User: The target is an HPt domain-containing protein from Wenzhouxiangellaceae.

Target sequence: MTKPLLCPSQLAEIRALEKVRPGFPEQMLALFGEAARESLDGCFGAWLSEDGPQLQSFAHRLKGTAASFGALELRQKAERLEIDAGRETPIERQRLTDIEQTIEATRQAYADWLSRT

Starting nanobody, numbered sequentially: QVQLVESGGGLVQPGGSLRLSCAASGFTYDDIIMAWFRQAPGKEREGVSWLDLKTGSTTYVDSVKDRFTISRHNANNTVYLQMNMLKPEDTAIYYCAAPAVSLTPDGLDRRTYWGQGTQVTVSS

Co-folded model of the target and the binder:
Amino acid sequence: MTKPLLCPSQLAEIRALEKVRPGFPEQMLALFGEAARESLDGCFGAWLSEDGPQLQSFAHRLKGTAASFGALELRQKAERLEIDAGRETPIERQRLTDIEQTIEATRQAYADWLSRT
Amino acid sequence: QVQLVESGGGLVQPGGSLRLSCAASGFTYDDIIMAWFRQAPGKEREGVSWLDLKTGSTTYVDSVKDRFTISRHNANNTVYLQMNMLKPEDTAIYYCAAPAVSLTPDGLDRRTYWGQGTQVTVSS
Repeated sequence: MTKPLLCPSQLAEIRALEKVRPGFPEQMLALFGEAARESLDGCFGAWLSEDGPQLQSFAHRLKGTAASFGALELRQKAERLEIDAGRETPIERQRLTDIEQTIEATRQAYADWLSRT
Repeated sequence: QVQLVESGGGLVQPGGSLRLSCAASGFTYDDIIMAWFRQAPGKEREGVSWLDLKTGSTTYVDSVKDRFTISRHNANNTVYLQMNMLKPEDTAIYYCAAPAVSLTPDGLDRRTYWGQGTQVTVSS
């Protein structure tokens, strides 16, 4: 089952910002990437320290960033991580590396979409 | 928390001038566009002018070009709209707006922030 990485309606909203500032959609992609990376780094740090509450907090931040930018698959994975971090369920490193790969796929999909006219 | 507060509206005769102010606070990034929108009675809200706070670039809708000037005060985050040669057609509620990205405790938030508006009436 394949789900889109990005929400079409939120993509359209982001595109409309070009009318306000040429190049603004590209700048927002860069901000998304930086914020997602910071949250992911926090997740890795918390995971290494076995700090469940802190892992939950960073997963929550990643979920919010993903929601605000229409990153559907990333939002779902961040939400699942947030939930599991709030339980006593062990979290494998692969969960975080999978999220990292999803962030990169999301950035690429956003860039590809913006390059189309 | 982002706040936009407009002031400077009022009643003016055709051909007159007004200067609107918008005090902006609460942004966590310097990369902000400030805009003025207006809504006339019975009409949809329309964009009037935009200022890119990072580059200083300005944009105007054709109907106000050469009559309105958007600018900023370097000492604070106050944006102005100088309105000259005012016409009855310029009568509207004027809104300050900021399409912005903000860092919040819940992550990076993307939205447009709006002020409450200030009434401008141009009446003969």

All structures and binding outcomes here are computed predictions, not assay measurements.

Tell me if I33W compromises binding.

Model: No, predicted binding is about the same. In CDR1, I33 rests against the target's V20 and R21, while tryptophan keeps only R21. The binder repositions, gaining contact with target P22 but losing the salt bridge from its D52 to target R21. Gains and losses may cancel, and the starting design remains the reference.

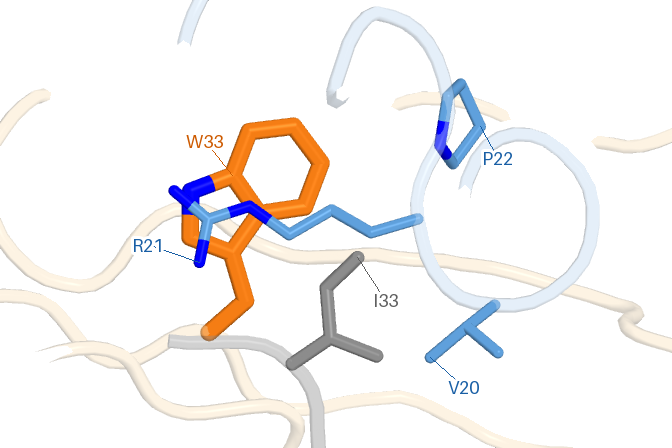
I33W near target V20, R21 and P22, with the old side chain gray, the new one orange and target residues blue. In every panel, a dashed line is a polar contact in that particular model; only those that persist from model to model count as bonds in the text.

User: Describe how the D109E mutant binds compared with the reference.

Model: It is predicted to bind more tightly and becomes the reference. Either acid at this CDR3 position only grazes target S68, so local contacts don't explain the gain. Elsewhere, binder S57, V101 and L103 pick up target V20, F24 and L31 respectively, while a few other contacts lapse.

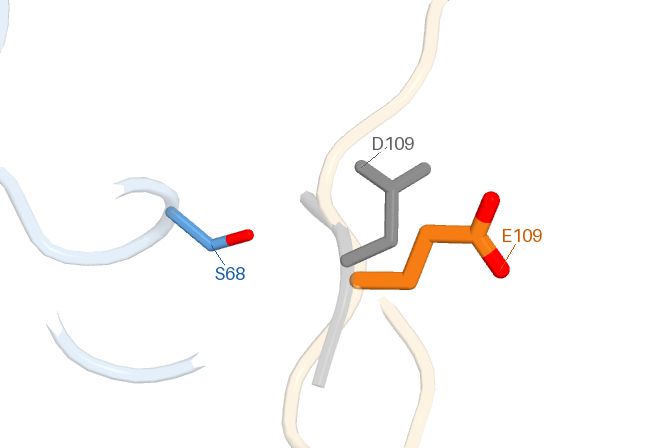
D109E beside target S68.

User: Identify the impact of S57L+E109R+R110F on binding strength.

Model: Predicted strength increases, making this the reference. In CDR3, phenylalanine gives up R110's salt bridge to target E13 but keeps the backbone hydrogen bond to S68 and lies against L17, F24 and M28, a greasy patch that plausibly suits an aromatic ring. In CDR2, L57 trades serine's hydrogen bond to the target's V20 backbone for nonpolar contact with V20 and P22. Binder R109 stays peripheral. No single mutation can be given the credit.

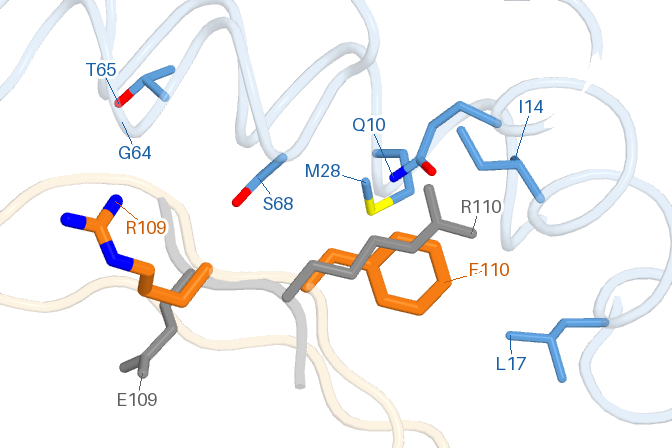
R110F and E109R with target Q10, I14, L17, M28, G64, T65 and S68.

User: Up, down or flat: how does G107R affect binding?

Model: Down, in the prediction, so glycine stays. G107 in CDR3 sits lightly by target R61 and T65, whereas arginine finds no lasting partner, and binder P105 loses its backbone hydrogen bond to R61. The loop may need glycine's flexibility, or the two arginines may repel.

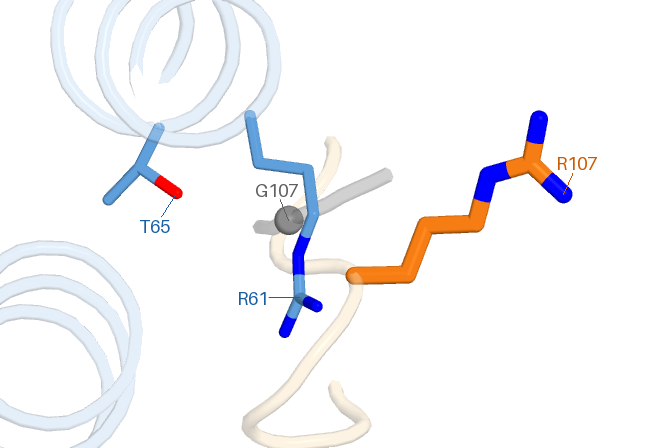
G107R near target R61 and T65.

User: With D31S+T59F+P99E, is binding tightened or loosened?

Model: Greatly loosened, by the look of the model, so none is kept. S31 in CDR1 gains a hydrogen bond to target R21, F59 in CDR2 still meets target K19, and E99 in CDR3 still meets target L17. A charge against that leucine could be costly, and binder L103 and L108 lose target L31 and F32, but the blame can't be divided.

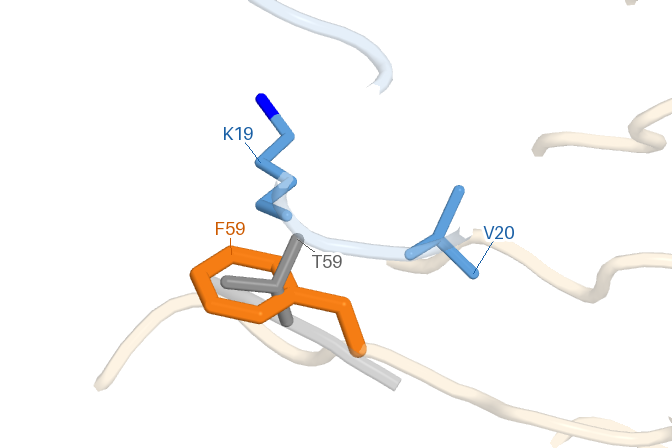
T59F beside target K19 and V20.

User: D31N+L57F+R109F: keep or toss, binding-wise?

Model: Toss; predicted binding worsens. Binder N31 moves closer to target R21, though without aspartate's complementary charge. F57 only skims target V20, where leucine nestles against both V20 and P22, and F109 hardly reaches target S68. The added rings find little to cover, but any of the three mutations could be responsible.

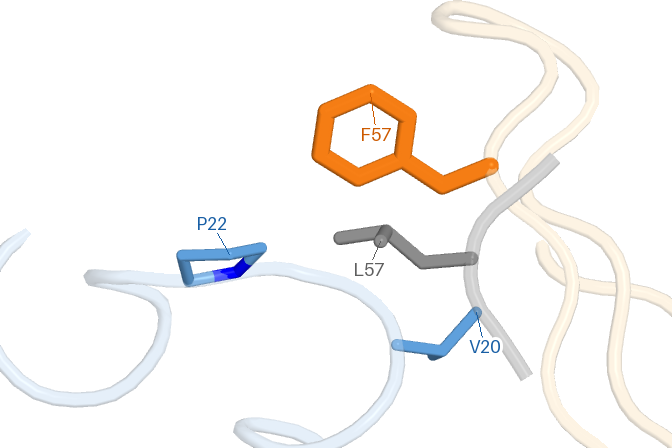
L57F near target V20 and P22.

User: Tell me if T59Q compromises binding.

Model: Yes, predicted binding is compromised, and threonine stays. T59 leans on target K19. Glutamine keeps that contact, reaches V20 and adds a hydrogen bond to the K19 backbone, so the contacts don't account for the loss. Immobilizing a longer polar side chain may cost more than the bond returns.

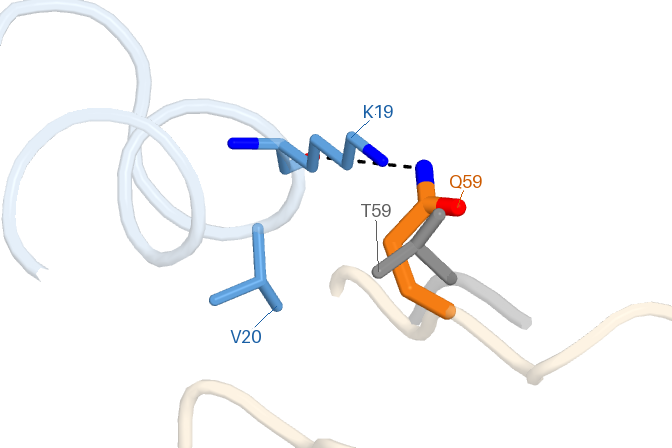
T59Q with target K19 and V20.

User: Describe how the L103F mutant binds compared with the reference.

Model: It is expected to bind more weakly, so leucine stays. Both side chains at this CDR3 position meet target L31, but with phenylalanine, binder L108 loses target F32, while binder D106 gains target H60. The larger ring may nudge the loop out of its close fit.

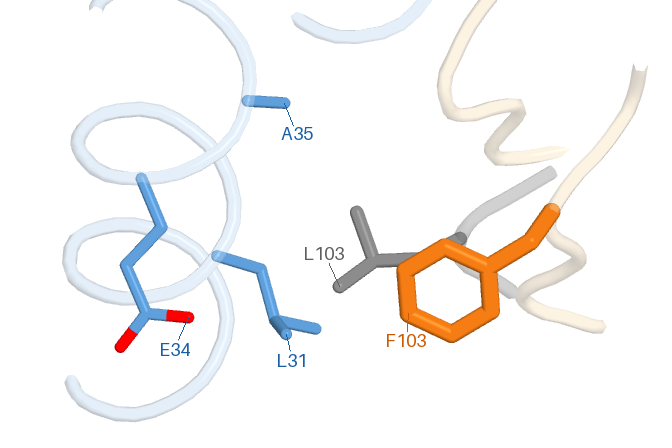
L103F near target L31, E34 and A35.

User: Identify the impact of D52W+P99M+L103Y on binding strength.

Model: Predicted strength decreases sharply, and the reference stands. In CDR2, W52 covers target V20 and R21 but sacrifices the salt bridge to R21. Binder M99 meets target L17 as proline does, while Y103 slips to the fringe of target L31 and E34. The lost charge pair and another ring at 103 are plausible causes, not separated here.

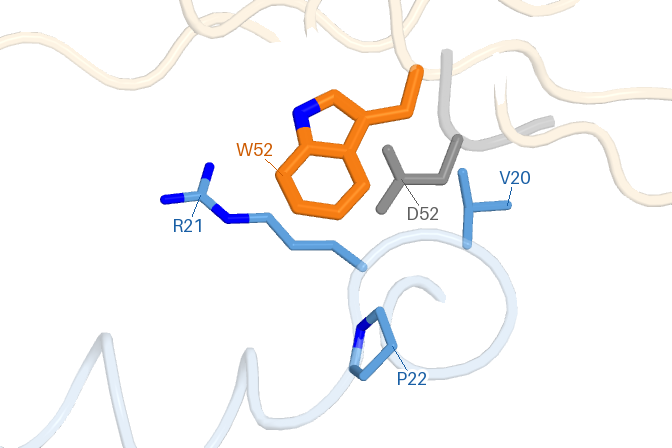
D52W with target V20, R21 and P22.

User: Up, down or flat: what does F110K do to binding?

Model: Far down, as modelled, so phenylalanine stays. Lysine forms a salt bridge to target E13 and still touches L17, but loses F24, M28 and the backbone hydrogen bond to S68, and the binder docks differently. Arginine paired with E13 too, while holding S68. That charge pair alone seems unable to replace broad contact across this site.

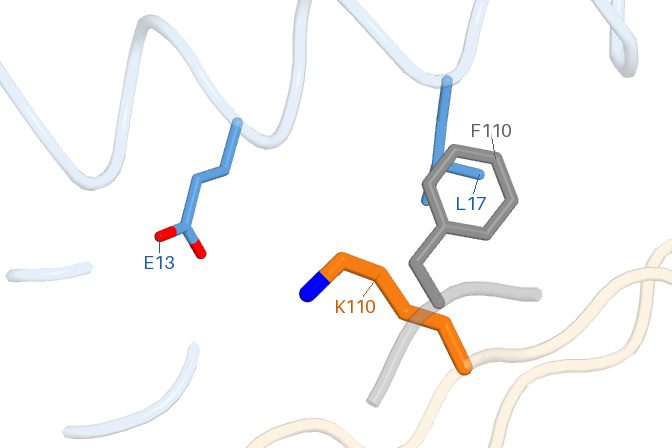
F110K near target E13 and L17, with the old binder laid onto the new pose.

User: With V101S, is binding tightened or loosened?

Model: Loosened, according to the prediction, so it is dropped. V101 in CDR3 fits against target F24 and M28, whereas serine only brushes M28 and L31. A small polar side chain probably leaves this hydrophobic surface poorly covered.

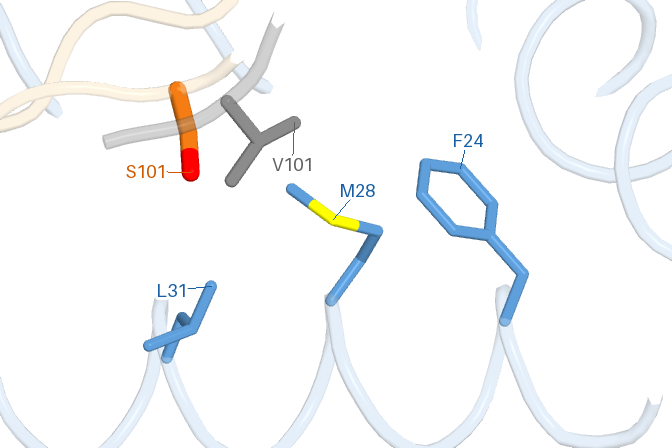
V101S with target F24, M28 and L31.

User: V101A: keep or toss?

Model: Toss; predicted binding worsens greatly. Alanine also loses valine's firm contact with target F24 and M28. Since it is nonpolar, missing bulk looks like the problem it shares with serine. The contacts don't make clear why its drop is larger.

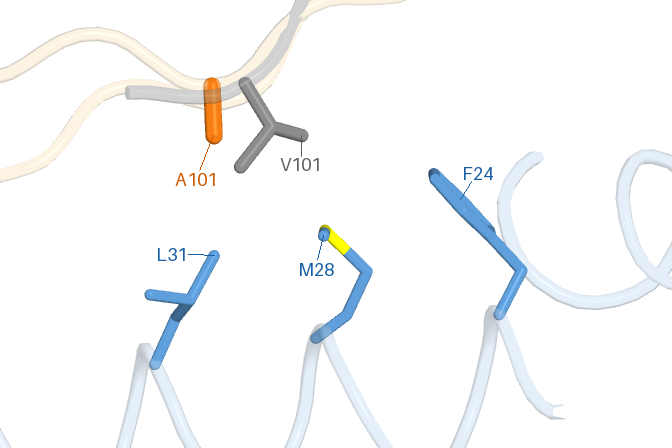
V101A with target F24, M28 and L31.

User: Tell me if D52T+L103W+R109V compromises binding.

Model: Yes, severely in the prediction, so the reference is unchanged. Binder T52 exchanges the salt bridge to target R21 for a hydrogen bond to the V20 backbone. W103 moves off target L31 onto E34 and A35, and V109 remains marginal. Binder V101, P105 and L108 each lose a contact, suggesting a disturbed CDR3, though no one mutation is isolated.

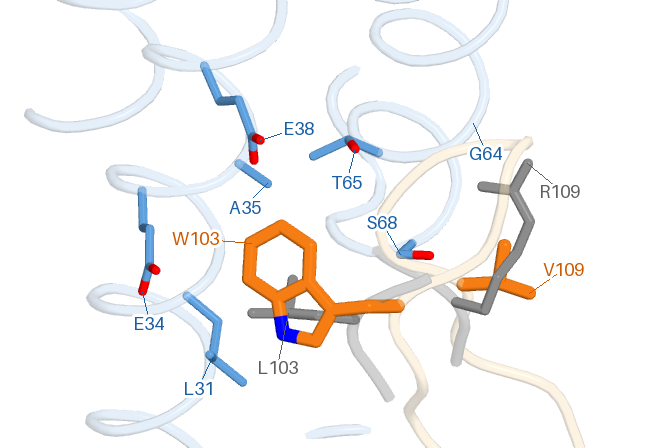
L103W and R109V with target L31, E34, A35, E38, G64, T65 and S68.

User: Describe how the P99F mutant binds compared with the reference.

Model: It is predicted to bind more tightly and becomes the reference. Phenylalanine keeps proline's contact with target L17 and extends to E13. Binder D31 gains a hydrogen bond to target Q27, although binder L57 eases off V20 and P22. The ring's wider coverage may be what helps; glutamate and methionine reached only L17, albeit alongside other mutations.

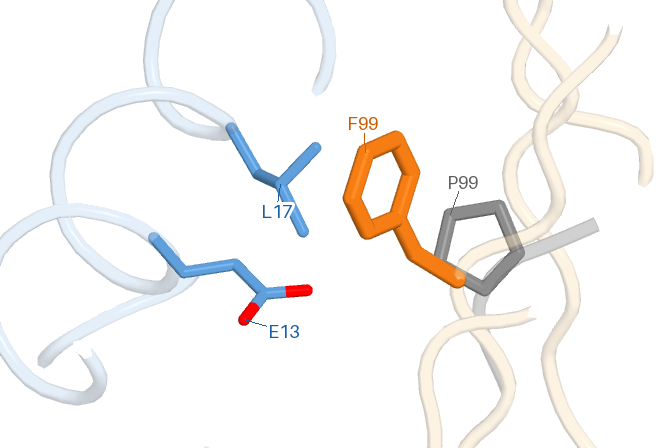
P99F beside target E13 and L17.

User: Identify the impact of L57A+V101I+R109S on binding strength.

Model: Predicted strength is essentially unaffected, and the reference stays. Binder positions 57 and 109 are only at the edge of the interface by now, which may be why smaller side chains are tolerated. I101 holds target F24 but loses M28, and binder F110 loses side-chain contact with target S68. Offsetting effects remain possible.

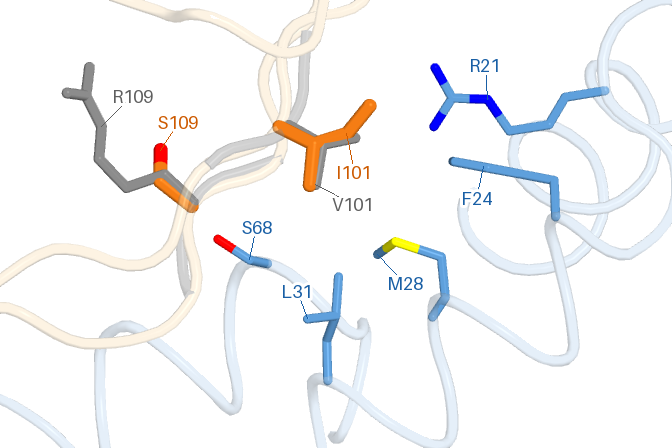
V101I and R109S with target R21, F24, M28, L31 and S68.

User: Up, down or flat: how does K54W affect binding?

Model: Flat, as computed, so lysine stays. Both side chains at this CDR2 position make only glancing contact with target R21, so the ring apparently finds nothing useful to bury.

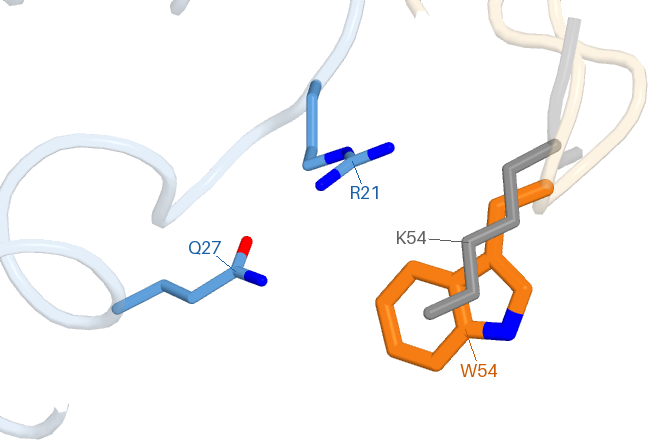
K54W near target R21 and Q27.

User: Which design comes out best, and what does this target want from a binder?

Model: The best carries S57L+P99F+D109R+R110F relative to the start, with position 109 passing through glutamate. Its predicted binding is far better than the starting design's, and the interface is modelled with confidence.

Final sequence: QVQLVESGGGLVQPGGSLRLSCAASGFTYDDIIMAWFRQAPGKEREGVSWLDLKTGLTTYVDSVKDRFTISRHNANNTVYLQMNMLKPEDTAIYYCAAFAVSLTPDGLRFRTYWGQGTQVTVSS

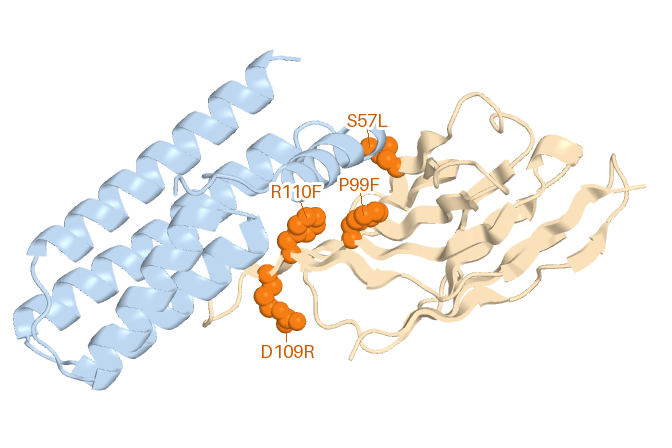
The final complex, with the target pale blue, the binder pale orange and side chains that differ from the start as orange spheres.

The predictions favor a CDR3 that lays hydrophobic side chains across the target's helices. Phenylalanine suits binder position 110, spanning target I14, L17, F24 and M28, and position 99, against E13 and L17. Position 101 prefers a branched nonpolar residue against F24, and 103 prefers leucine against L31. Binder L108, never varied, covers target L31, F32 and T65, and the backbone at 108 and 110 hydrogen-bonds to target S68.

Around the target's K19, V20 and R21, the favored design has binder I33, W50 and T59 for close contact, with D31 and D52 forming salt bridges to R21. Both mutants replacing D52 fare much worse, though each carries other mutations. Binder positions 54, 57 and 109 end up peripheral and seem more permissive.

The predictions argue against shrinking 101, aromatic rings at 103, arginine at 107, glutamine at 59 and lysine at 110. On this target, a new hydrogen bond or salt bridge is not expected to pay if it costs the hydrophobic fit.